A glutamate in a loop of a cupin domain-containing protein from Pelagibacterium sp. YIM 151497 marks the site studied here, with other acidic residues and a small hydrophobic patch nearby. The binder is a nanobody, numbered sequentially along its chain. Nothing is measured: the structures are computed, and every effect on binding reflects a model's assessment of the interface.

Target sequence: MALAHVEPGASRNLLHEPQTAKSTALVKTDAFEAINLVVPQGRIIAPHDVEGPITLYCIKGRVALVLEEKEVEMQTGDWLHLEGGITHGLRGVEEARLILTIIYVQG

Starting nanobody: QVQLQESGGGLVQAGGSLRLSCKASGITEIFAFWTWYRQAPGKERELVALIKKNGNGITVDSVKGRFTISRDNVQNTVYLEMNNLKPEDTAVYYCNAGRSRSLEYYWGQGTQVTVSS

Backbone model:
């Protein structure tokens, strides 16, 4: 079941929402996209990239961010960003939820 | 044009072993990642293993300790060594590869693995 996108200026407390089985889009605009990612323990989210830069914010749990040469662990409260085009995957160390923001590159 | 071709699938008894290979042609660049996926009848395709450019491989929990992924950058080939196979490992296995800093991903056509009890 797809949830409605979050309207501009409307707040949404993602930690108080019921746990869903799948990642869901929070919002998609002409400039960016934000996704509530669900990463079960032991699950690997396939490596991929996007043209523009991204940010990742771990709001619950623990994951490993899988990069070409290394892994970076993220736990609740950890935030990072990657340049556009950096191929990355995620591996659930503990069941986790993250906010992925994708910044679109304007051509 | 870049093409990926899997090989090494087949029919095997439970407890047996198989080694899958996937060779890339039409490219000389070293891929950032190789991945193996599998799709069992009636199920969604799922990632099984990935391997980074430096050769460090990672497997999902359901096959941890039984499957090992490796790569040969000179031969542009990825391997999946599957040991102690179980009927639930029965699936079509696909390789997938991607370049660093690229939106291009490549898929093989798949190889059938059937594990009888």

That glutamate is the target's E68. Mutations are always in the nanobody, and each mutant is compared with the baseline, the best design so far.

We begin with N54→S + R101→G. In CDR2, N54 hydrogen-bonds to the backbone of target E69, while R101 in CDR3 forms a salt bridge with target E83 and contacts G84, G85 and I86. Predicted affinity is far lower. The model cannot place this mutant reliably, perhaps because the starting design depends on those side-chain bonds.

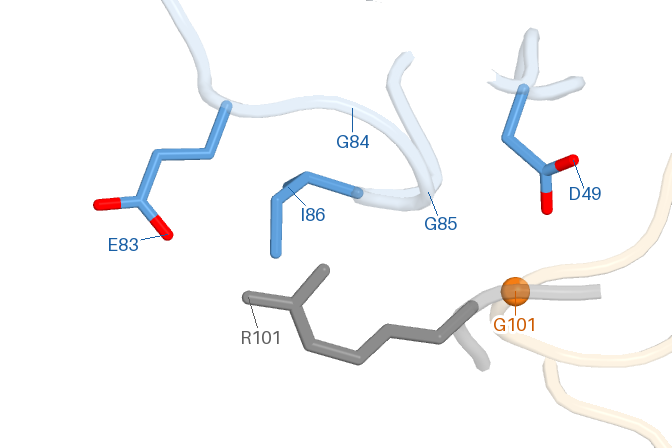
R101→G beside target D49, E83 and G84, with the old side chain gray, the new one orange and target residues blue. The close-ups each come from a single predicted structure, whose polar contacts are dashed; the description keeps to bonds found in a majority of the models.

Next is A32→R + F33→I + K52→R. In CDR1, A32 touches target E68 and F33 spans P47, V66, L67, E68 and T87; K52 in CDR2 lies against V66 and E68. The predicted effect is strongly negative, with no dependable binding geometry. Losing the broad aromatic ring is one plausible cause, and crowding by the arginines is another.

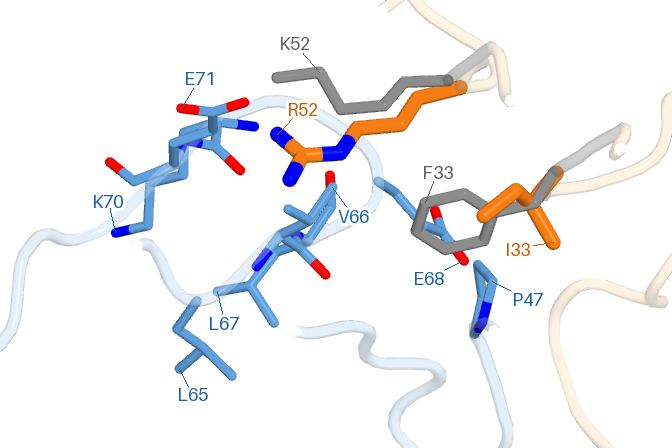
K52→R and F33→I near target P47, V66 and E68.

R101→F + Y105→N replaces the arginine paired with target E83 and a CDR3 tyrosine that touches H48 and hydrogen-bonds to D49. This is expected to be a much weaker binder. Its position on the target is uncertain, but phenylalanine cannot form a salt bridge, and asparagine may be too short to replace tyrosine.

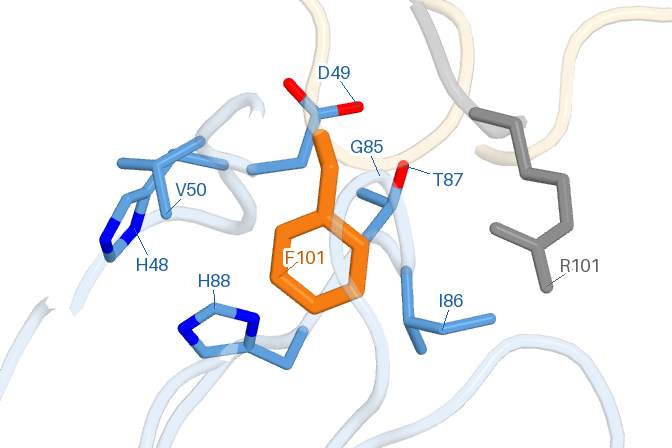
R101→F near target D49, G85 and I86.

F33→L + N54→P + S102→D alters the ring over target P47, the asparagine bonded to E69, and a CDR3 serine whose backbone bonds to D49. The combination is predicted to be highly deleterious, and no reliable complex emerges. Each change is suspect: leucine covers less surface, proline constrains the loop, and aspartate may repel D49.

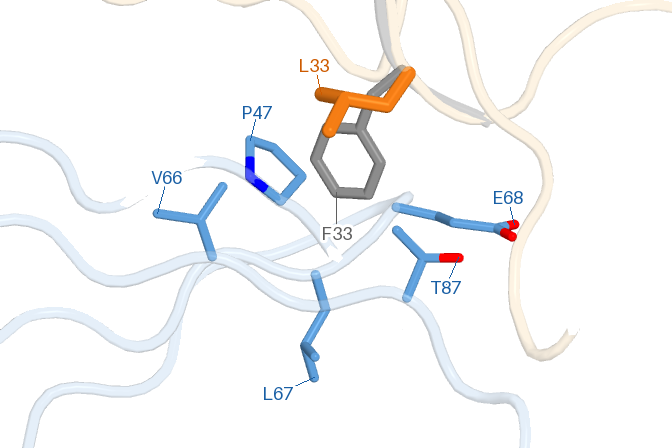
F33→L among target P47, V66, L67, E68 and T87.

In K52→M + N56→T, both in CDR2, the lysine rests on target V66 and E68, whereas the asparagine has no lasting contact. Predicted affinity is higher, and this becomes the baseline. M52 also reaches L67, and N54 gains a backbone-to-backbone hydrogen bond with E68, although F33 loses V66, L67 and E68. R101 now bonds to D49 through its backbone and no longer pairs with E83. Methionine probably suits this hydrophobic spot better than lysine, though N56→T may contribute.

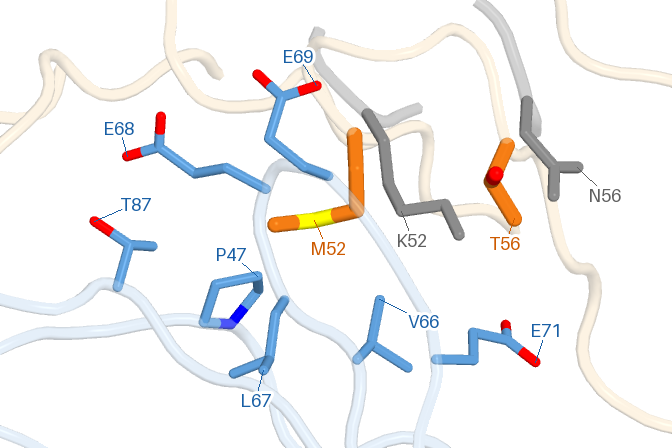
K52→M and N56→T, with target V66, L67 and E68.

A32→H + R101→Y puts rings in place of the alanine by target E68 and the arginine contacting D49, G84 and G85. The predicted effect is sharply negative. There is no trustworthy structure to inspect, but either position may lack room for a rigid ring.

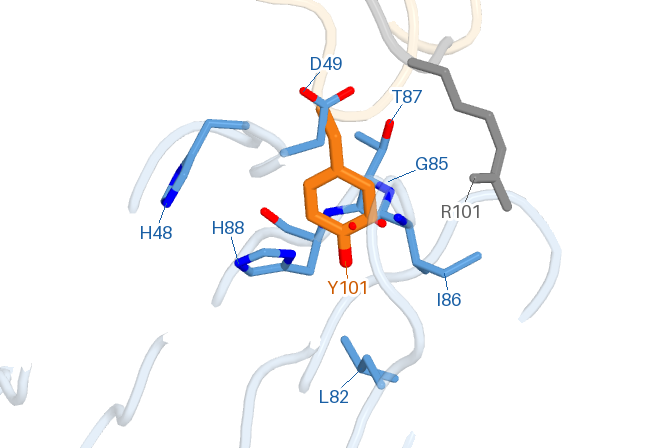
R101→Y near target D49, G85 and I86.

S102→R + Y105→F changes CDR3 residues that now only graze the target, S102 at D49 and Y105 at P47, H48 and D49. The pair is predicted to be neutral and is not kept. F105 settles against P47 and H48, R102 stays marginal, and F33 regains its lost contacts while N54 loses its bond to E68. These shifts may cancel, and the tyrosine hydroxyl appears dispensable here.

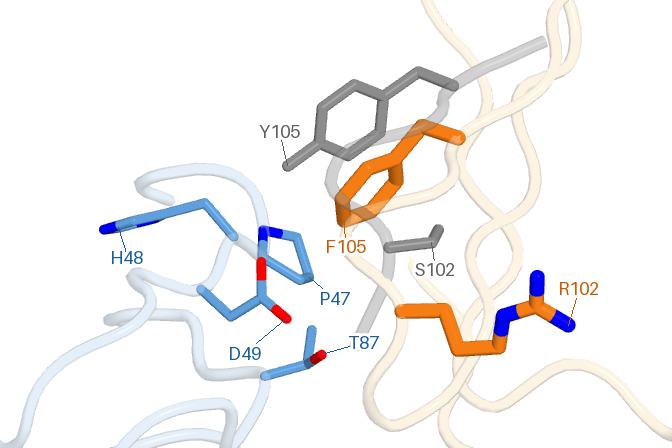
Y105→F and S102→R beside target P47, H48 and D49.

L50→Q + S102→E affects a CDR2 leucine lying on target I44 and P47, and the serine at the edge of D49. Predicted affinity falls steeply, and the model finds no convincing placement. A polar amide may fit the hydrophobic patch poorly, and glutamate may be repelled by D49.

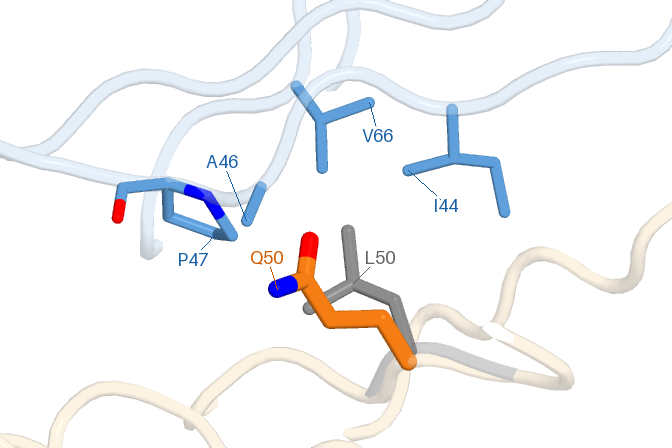
L50→Q facing target I44, A46, P47 and V66.

N54→S + R101→G now returns on the baseline carrying M52 and T56. Here N54 bonds to the backbones of target E68 and E69, and R101 contacts D49, G84 and G85. This time the predicted effect is positive, and both mutations are carried forward. S54 keeps the backbone bond to E68, and G101 the one to D49. Contacts were only lost, so they do not explain the gain, but a mutation's value evidently depends on its background.

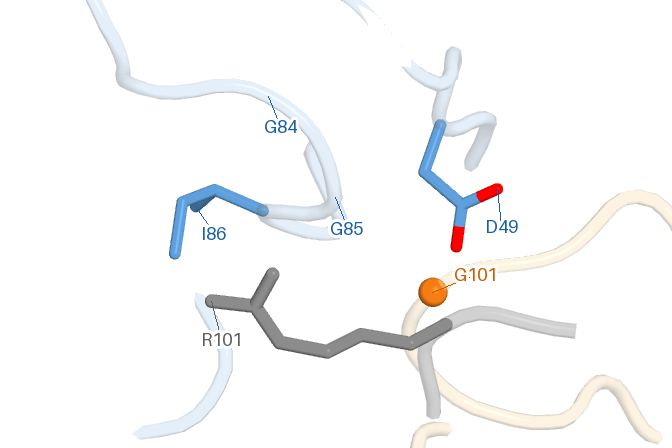
R101→G alongside target D49, G84, G85 and I86.

Consider S54→K + L103→S. The serine bonds to target E68 and touches E69, and the CDR3 leucine just brushes D49. The mutant is expected to be a stronger binder and takes over as the baseline. K54 makes the same contacts as serine, and S103 makes no steady ones. Positive charge near the glutamates could help, as could removing an exposed leucine.

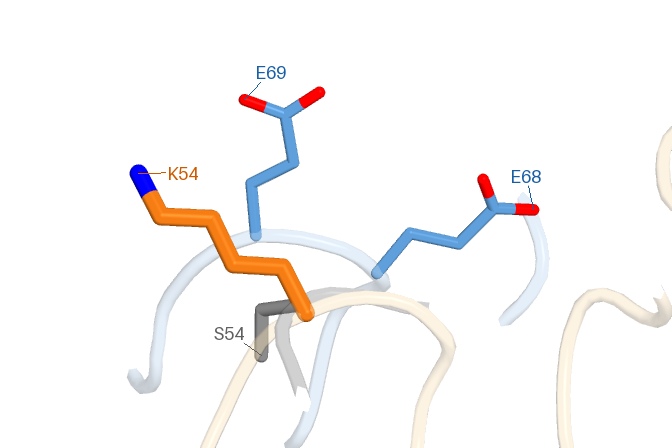
S54→K next to target E68 and E69.

K54→S + G98→R + Y105→E restores the serine by target E68 and E69, replaces a CDR3 glycine that has no stable contact, and removes the tyrosine skimming P47, H48 and D49. Predicted affinity is essentially unchanged, so the baseline stands. R98 forms a salt bridge with D49 and touches T87, but G101 loses its bond to D49 and E105 makes no lasting contact. The added acid may offset the arginine's benefit.

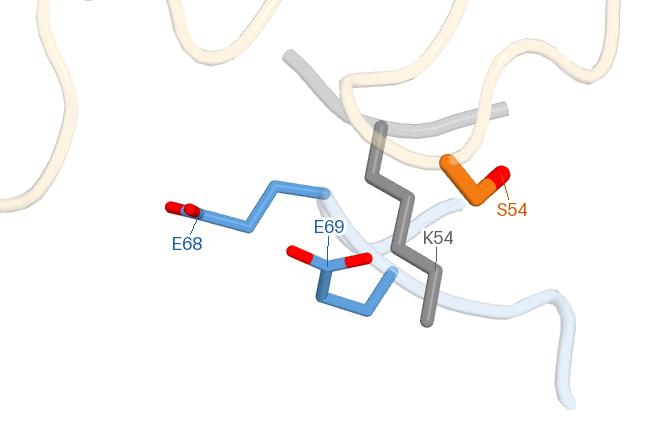
K54→S beside target E68 and E69.

W34→V + K54→S + G98→R pairs the same changes at 54 and 98 with one in CDR1. K54 sits against target E68 and E69; neither W34 nor G98 steadily touches the target. The set is predicted to be beneficial and is adopted. R98 forms the salt bridge with D49 and also lies on P47, hydrogen-bonding to its backbone, while F33 recovers V66, L67 and E68. Arginine suits this acidic edge, but the advantage over the previous mutant must involve keeping Y105, introducing V34, or both.

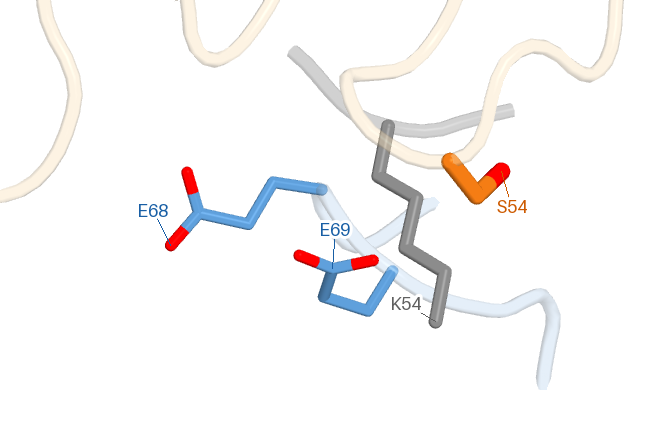
K54→S with target E68 and E69.

S103→R + E104→A changes a serine that hardly reaches target D49 and its CDR3 neighbor, which makes no regular contact. The predicted effect is negligible, and neither is retained. R103 forms a salt bridge with D49 and touches E51, while A104 stays clear. With R98 already paired to D49, another arginine may add little.

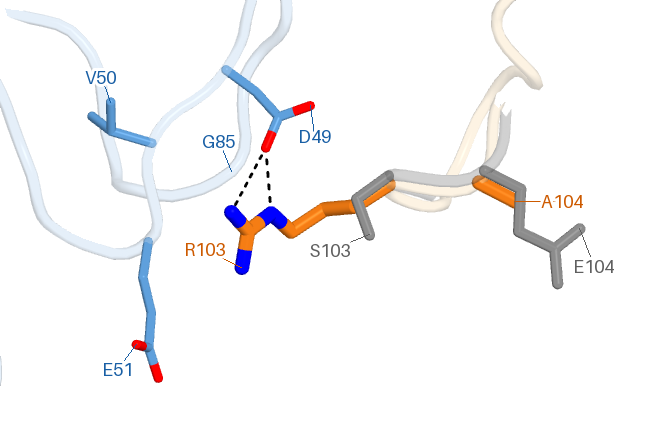
S103→R and E104→A near target D49, V50 and E51.

In K53→V + S103→T, the CDR2 lysine lies along target E68 and E69, backbone-bonded to E68, and the serine is at the fringe of D49. A much weaker binder is expected. V53 keeps the lysine's contacts and T103 touches D49, but M52 loses E68 and S54 loses its backbone bond to it. A branched, uncharged residue may distort CDR2 and forfeit attraction to the glutamates, though the threonine cannot be ruled out.

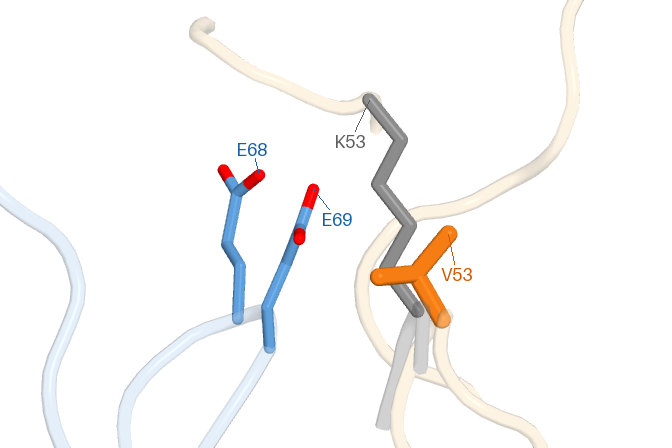
K53→V against target E68 and E69.

S54→L + T59→I replaces the serine contacting target E68 and E69 and a CDR2 threonine in slight contact with I44. Predicted affinity is lower. L54 still touches E69 but lacks the backbone bond to E68, and I59 stays peripheral, while K53 gains a salt bridge with E68. Leucine may suit this acidic loop less well than polar residues do.

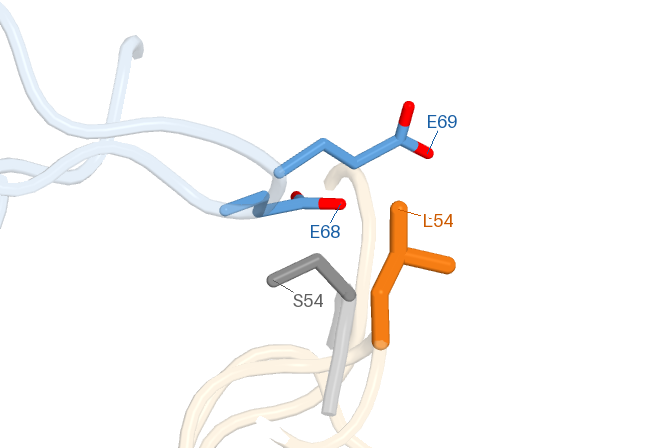
S54→L by target E68 and E69.

T35→I + I58→Y enlarges a CDR1 threonine that grazes target P47 and a CDR2 isoleucine contacting I44, V66, E71 and R91. The change is predicted to be severely deleterious. I35 rests on P47 and Y58 hydrogen-bonds to E71, but Y58 leaves I44 and V66, and both M52 and S54 lose E68. The added bulk may push CDR2 out of place.

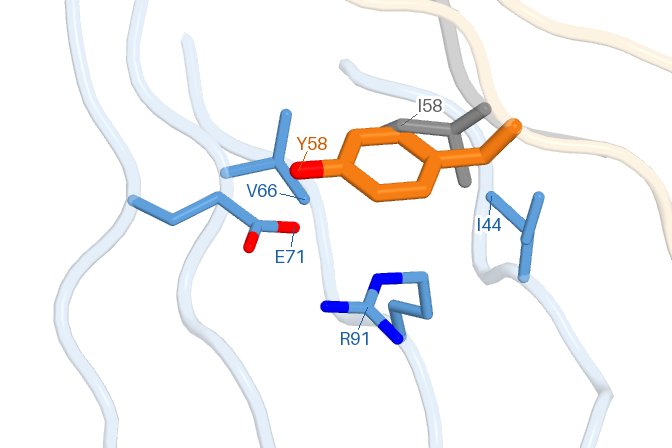
I58→Y among target I44, V66, E71 and R91.

The best design overall is the baseline established by W34→V + K54→S + G98→R. Relative to the start it carries W34→V + K52→M + N54→S + N56→T + G98→R + R101→G + L103→S. Its interface is modelled with confidence, and its predicted affinity is far higher.

Final nanobody: QVQLQESGGGLVQAGGSLRLSCKASGITEIFAFVTWYRQAPGKERELVALIMKSGTGITVDSVKGRFTISRDNVQNTVYLEMNNLKPEDTAVYYCNARRSGSSEYYWGQGTQVTVSS

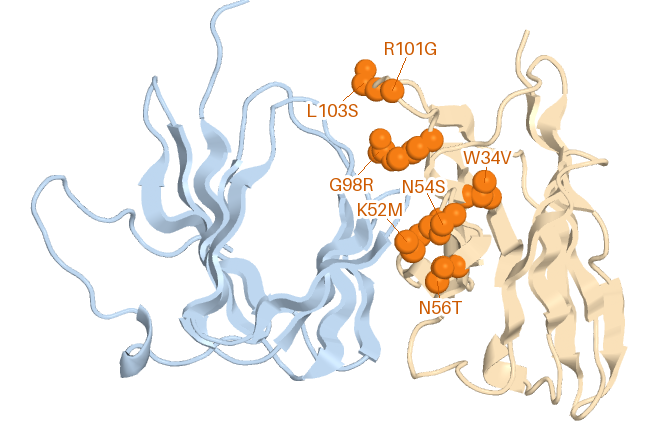
The whole final complex, with the target pale blue, the nanobody pale orange and side chains that differ from the start as orange spheres.

The predictions favor a nanobody that covers the target's I44, P47 and V66 with hydrophobic side chains: aromatic F33, flexible M52, and aliphatic L47, L50, I58 and V60. At target E68 and E69 they favor backbone pairing from lysine at 53 and a polar residue at 54, with small A32 and hydrogen-bonding S100 alongside. At target D49 they favor arginine at 98, with no further gain from arginine at 103.

Since mutations came in groups, the cautions are tentative. The predictions argue against bulk at 32, 35 or 58, losing the ring at 33, glutamine at 50, valine at 53, proline or leucine at 54, aromatics at 101, and acids at 102 beside the target's D49.